The target was 4-hydroxybenzoyl-CoA thioesterase from Pseudomonadota.

Target sequence: MSDINDINPAPASAADARSEERRVRSSTQATQQPSERATKPPRGTSIEWVVPFHDLDPMDICWHGNYVRYFEHARTALLQLIDYDYPQMRDSGYAWPVIELNIRYAKPLVYQQRIGICAEIVEWENRLKIRYEIRDAATGTRLTRGYTVQVAVDMQSREMCFLSPPILFEKLGEPLPC

Starting minibinder: MPKPLREFLRKAKEMPKLDEPPKVPFSVLMTTSAADAREFLEEVRSGKFKNPKIKRAFERGAENALKSAERREQ

Co-folded model of the target and the binder:
């Protein structure tokens, strides 16, 4: 029962361990320059969560709207790893509203189910697209997939950036397109 | 294609580098019809850009804009 109140695991230690293993096994040598491997921040992370009683609907399964919150928890952890969480976004002069959300519910989540929520940045050049998976932490079974799309809005002009601002490329360790 | 989007594209073709992100009013792009988005993409693909890397980045952006417009019209 204490797991419900203790669950918001720090993603940094899990990300550090996986980063080391990925660099040792990494196939980035097969398709990418070595400097990209040596200096790149993580592109994805996962966190653990336990489904609490108050997230259930009358069918005793996780209400479909709570999945958005679960995605946000994983997204926040990932953005913190690249030092571009919401305070850094604001300080850079950009808001990053979500403009698209997609969720595919393959299997329901139940009370006290221990889950892993993975978030991965898959597009950044003209929008920030993050792909998510929710898996049962014990079995590895995929329960949910989805994605969000965010775009940068200049907070001063209130205009949308058609191409992502340079700061995003910097935080990801990616070269500007030009 | 709406006049503000046409002007946005004209300015983008003249950009020498990407040190400030090209910006467009949020409402203009978010309300673009699929037909207009398709025209925008074709104009990007056929256009002469001062910087070919900016052209390539605009092609990806225009493709995404078209997909979004098509989803809105489904």

All structures and effects described here came from computational prediction, not measurement.

## Trial 1

In the binder, K23->F + K53->L + R60->Q removed three positive charges. K23 had formed a salt bridge with target D154, R60 another with E125, and K53 had rested against target P177 and C178. Predicted affinity decreased sharply, and no reliable binding mode emerged, plausibly because both salt bridges were forfeited.

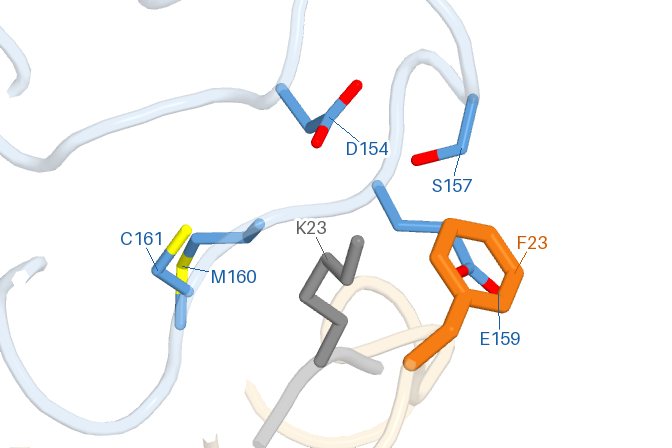
K23->F overlaid on the earlier pose near target D154 and E159, with the old side chain gray, the new orange and target residues blue. Throughout, dashed lines are the polar contacts of just the one model drawn; the text follows the consensus of the predictions, so the two can differ.

## Trial 2

K23->R + F58->Y + R60->N changed the same salt-bridging residues, along with a ring that lay against target F162 and L163. The predicted loss was large. R23 still paired with D154 and Y58 kept both neighbours, but N60 only grazed target E125 and N126. Losing that charge pair, or placing a hydroxyl among nonpolar groups, may have been responsible.

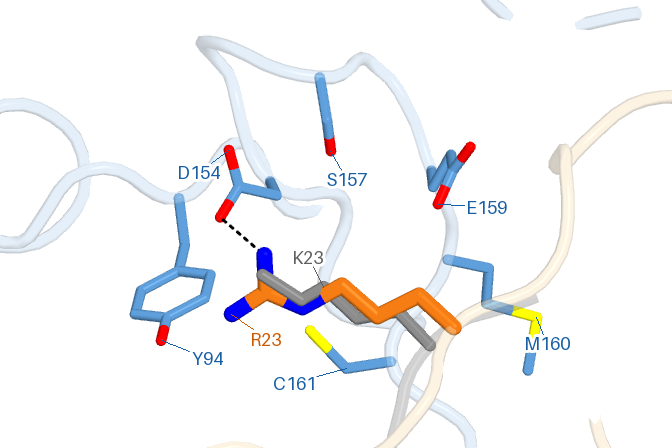
K23->R beside target D154, E159 and C161.

## Trial 3

A57->E + R60->K replaced an alanine touching target L163 and P177 and the arginine paired with E125. By the model, binding became far less likely. K60 preserved the salt bridge and E57 the packing, but the new carboxylate sat near target E125, suggesting charge repulsion.

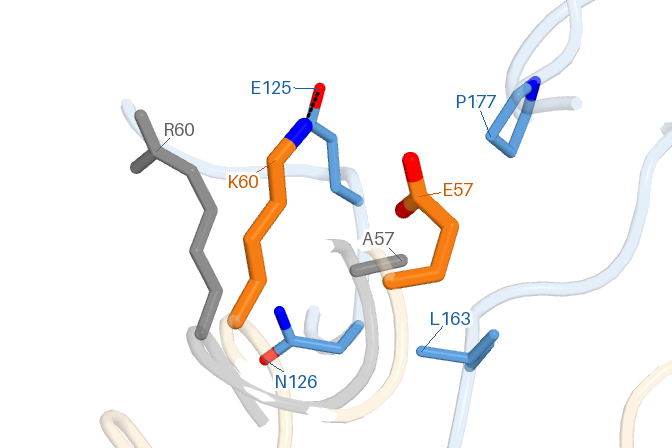
A57->E + R60->K beside target E125, L163 and P177.

## Trial 4

F8->Y + K23->V altered a ring contacting target F162 and the lysine paired with D154. The pair was predicted to destabilize the complex severely, and the binder could not be placed with confidence. Valine cannot form a salt bridge, and tyrosine adds polarity to a hydrophobic contact; either could have mattered.

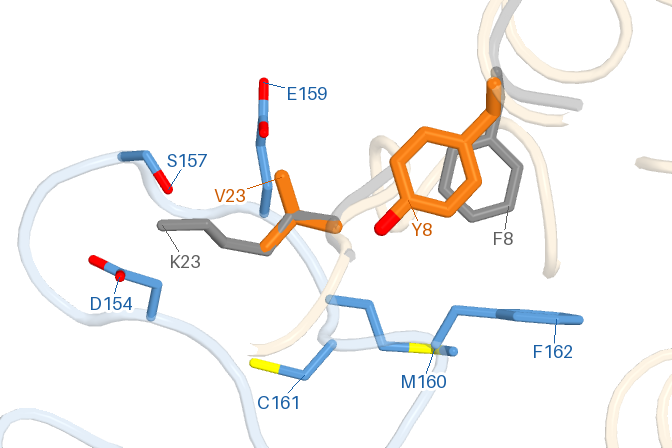
F8->Y + K23->V with target D154, E159 and F162.

## Trial 5

L18->F + F26->V + A62->E spanned three binder segments. L18 had touched target L163, P177 and C178, F26 had covered target I99, V153 and M160, and A62 had just reached target F162. A large predicted loss followed, without a dependable pose. Shrinking F26 or introducing charge near F162 may have weakened the hydrophobic packing.

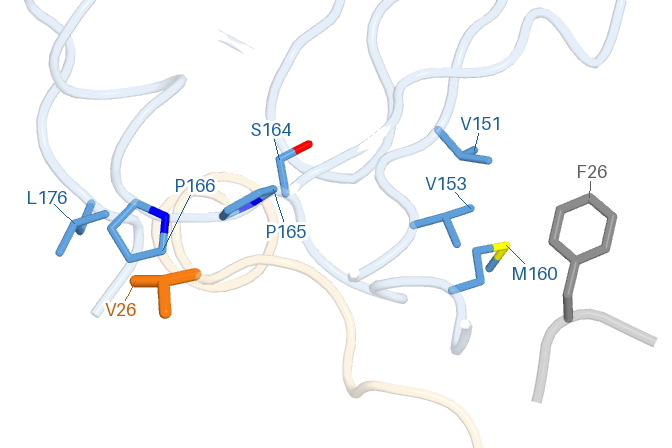
F26->V overlaid on the earlier pose near target V153 and M160.

## Trial 6

K13->A + P22->L + A57->R changed a lysine with no lasting target contact, a proline against target L163, and the alanine beside L163 and P177. Predicted affinity fell steeply. L22 kept the backbone hydrogen bond to target F162 but lost the L163 contact, while R57 gained hydrogen bonds to target E125 and N126. These perhaps failed to compensate for proline's packing and rigidity.

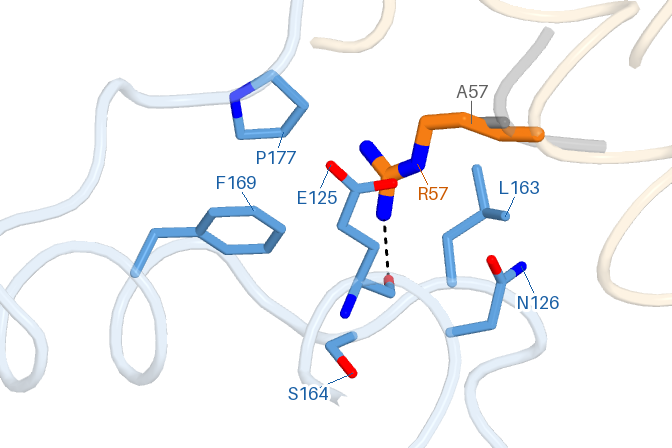
A57->R among target E125, N126, L163 and P177.

## Trial 7

I54->L + N64->Y replaced residues lying against target C178 and R127, respectively. The variant was much less likely to bind, by the model. Its placement was uncertain, so contacts could not show whether the altered branching or the bulky ring was to blame.

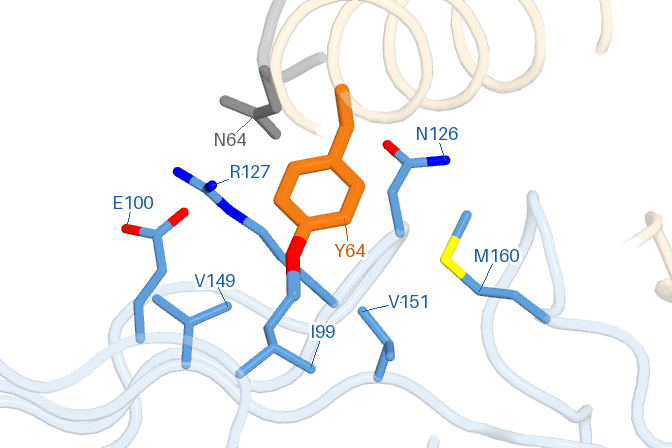
N64->Y near target I99, N126 and R127.

## Trial 8

P22->D + F40->I + N64->S affected side chains that met target L163, F162 and R127, in that order. The result was a heavy predicted loss, with no convincing arrangement of the complex. A looser loop and the removal of an aromatic partner for F162 were both possible causes.

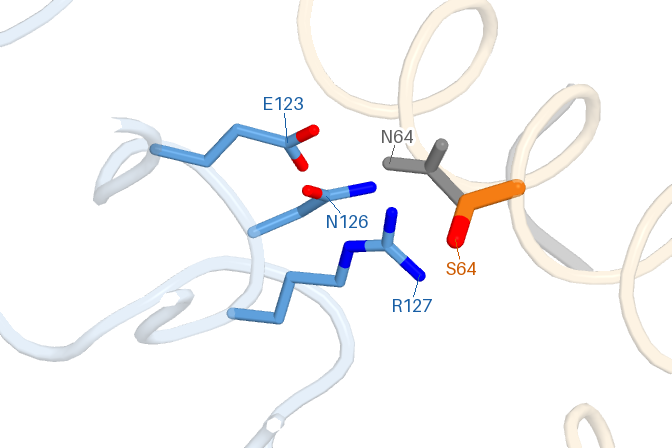
N64->S overlaid on the earlier pose near target N126 and R127.

## Trial 9

L29->N + I54->F changed a leucine nestled against target M160 and F162 and the isoleucine beside C178. Predicted affinity decreased greatly, and the binding mode was unresolved. An amide probably suited those nonpolar neighbours poorly, although its effect could not be separated from that of the new ring.

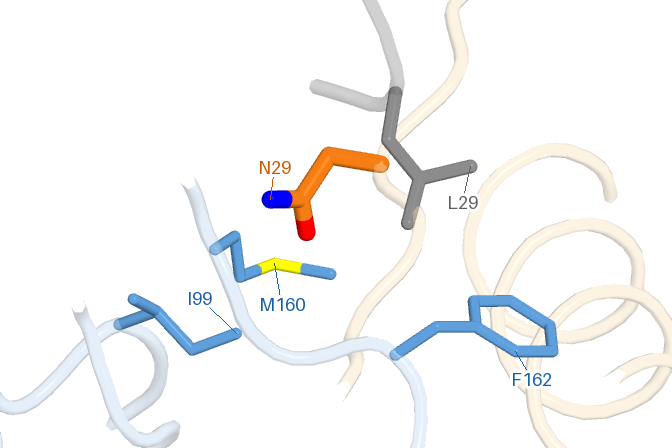
L29->N overlaid on the earlier pose near target I99, M160 and F162.

## Trial 10

A57->V + A62->L + R71->K enlarged two alanines, one against target L163 and P177 and one skimming F162, and replaced the arginine paired with target E100. Together they were predicted to destabilize the complex strongly. No trustworthy pose remained to distinguish crowding from a weakened salt bridge.

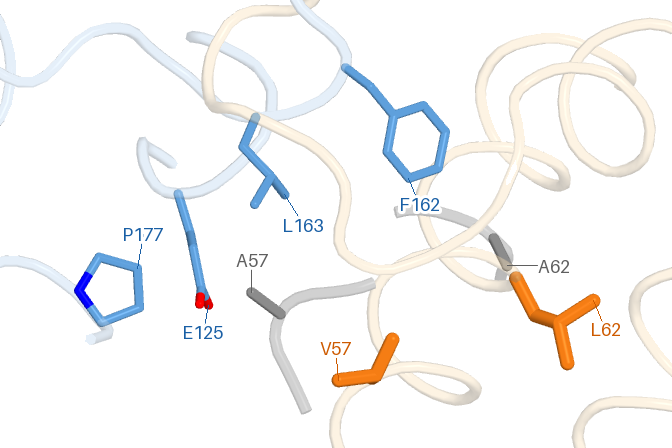
A57->V + A62->L overlaid on the earlier pose near target F162, L163 and P177.

## Trial 11

F58->V + N64->F removed a ring from beside target F162 and L163 and introduced one where asparagine had met R127. The model made binding far less likely. F64 reached target I99 as well as R127, but V58 scarcely met its neighbours, and binder F26 lost target V153. The redistributed bulk may have shifted how the binder sat.

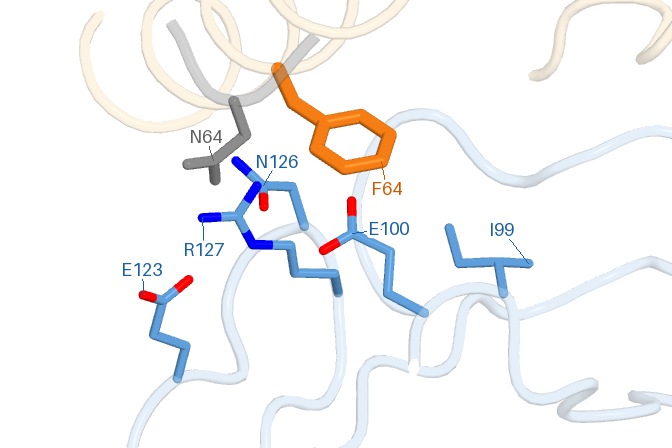
N64->F beside target I99, E100 and R127.

## Trial 12

M30->W + K53->F + G61->L added hydrophobic bulk. Methionine had contacted target I99, lysine P177 and C178, and glycine had lightly brushed N126 and F162. Predicted affinity dropped markedly, leaving no well-defined pose. Crowding was a reasonable explanation, since an interfacial glycine often leaves little room for a side chain.

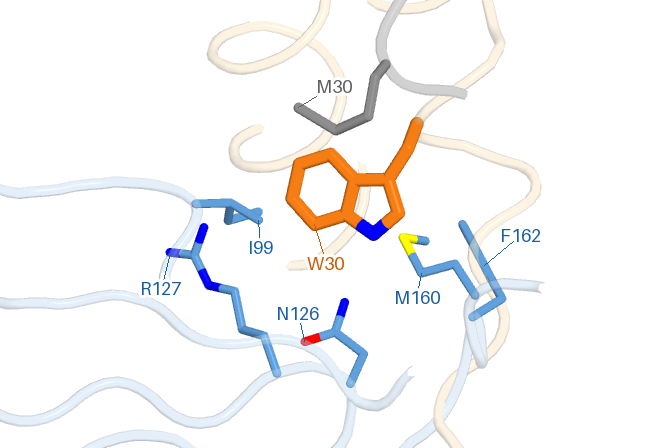
M30->W overlaid on the earlier pose near target I99, R127 and M160.

## Trial 13

K17->W + P22->L replaced a lysine at the fringe of target C178 and the proline against L163. A large predicted loss resulted, and the binder's position was uncertain. Every variant lacking P22 had fared badly, suggesting that its ring organized the loop, though none changed it alone.

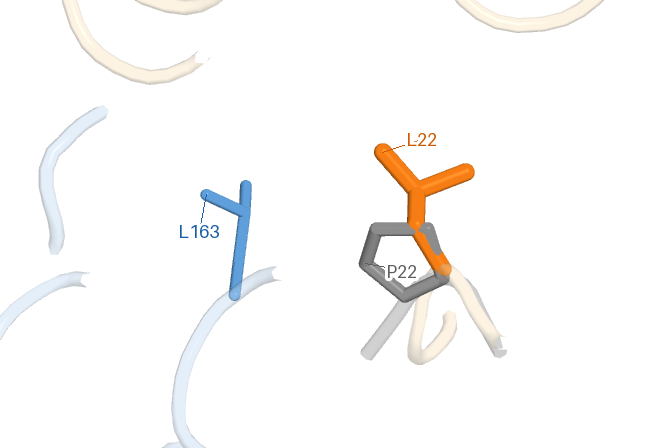
P22->L beside target L163.

## Trial 14

K53->E + F58->V, made on the still unchanged starting sequence, reversed a charge beside target P177 and C178 and shortened the side chain against F162 and L163. Predicted affinity increased, and this became the working design.

E53 retained P177, and V58 met both hydrophobic neighbours. Binder L18 exchanged target C178 for F169, while binder V24 gained packing against target M160, hinting at a better-seated loop. Because F58->V had also appeared in the predicted loss of trial 11, the accompanying mutation apparently mattered.

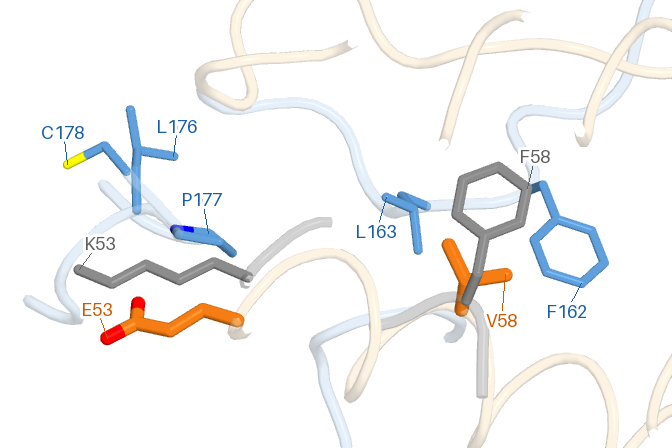
K53->E + F58->V with target F162, L163, P177 and C178.

## Trial 15

F8->L + E43->A + A57->V changed the ring against target F162, a glutamate without a regular target partner, and the alanine against L163. The combination brought a predicted gain, and all three mutations entered the working design.

L8 still touched F162. V57 packed against target E125, L163 and P177, and its backbone hydrogen-bonded to N126. Binder R56 gained a salt bridge with E125, although V24 lost its packing on target M160 and N64 a hydrogen bond to target N126. Valine may have filled space without adding charge or length, but it had not rescued trial 10 and could not be credited alone.

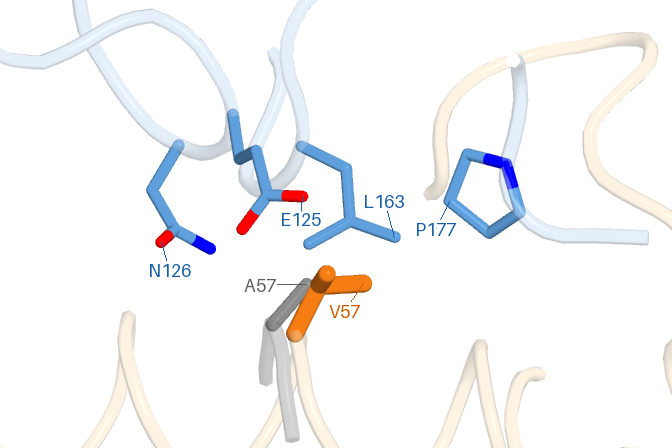
A57->V among target E125, N126, L163 and P177.

## Trial 16

L18->Y + S68->V replaced a leucine against target L163, F169 and P177 and a serine that by then had no persistent contact. Predicted affinity was essentially unchanged, so the working design was retained. Y18 added contact with target L176 and a hydrogen bond to the S164 backbone, but lost a backbone bond to P177, possibly an even exchange. V68 found no steady partner.

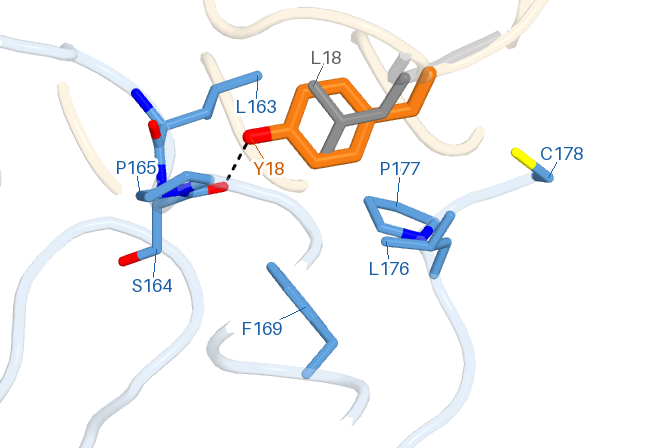
L18->Y among target S164, F169, L176 and P177.

## The resulting design

The best design came from trial 15 and carried F8->L + E43->A + K53->E + A57->V + F58->V. By the model, it was far more likely to bind than the starting design.

Final sequence: MPKPLRELLRKAKEMPKLDEPPKVPFSVLMTTSAADAREFLEAVRSGKFKNPEIKRVVERGAENALKSAERREQ

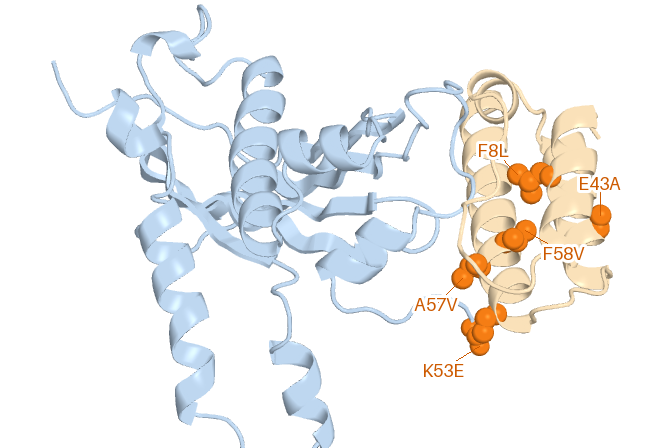
The whole final complex, with the target pale blue, the binder pale orange and side chains differing from the start as orange spheres.

The predictions favored a nonpolar cover for target M160, F162 and L163, supplied by binder L8, L18, F26, L29, F40, V57 and V58. Fit seemed more important than size: aliphatic side chains sufficed at 8 and 58, and position 18 accommodated leucine or tyrosine. The binder loop kept proline at 22, with backbone hydrogen bonds from P22 and V24 to target F162 and M160.

Around this core, the favored design placed positive side chains at 23, 56 and 71, opposite target D154, E125 and E100, retained R60, and set E53 against target P177 and N64 against target R127. Since mutations always came in groups, the cautions remained tentative. The predictions disfavored combinations that removed the charges at 23 or 60, replaced P22, put an acid beside target E125, brought polar groups against target F162, or added bulk at binder positions 30, 61, 62 or 64.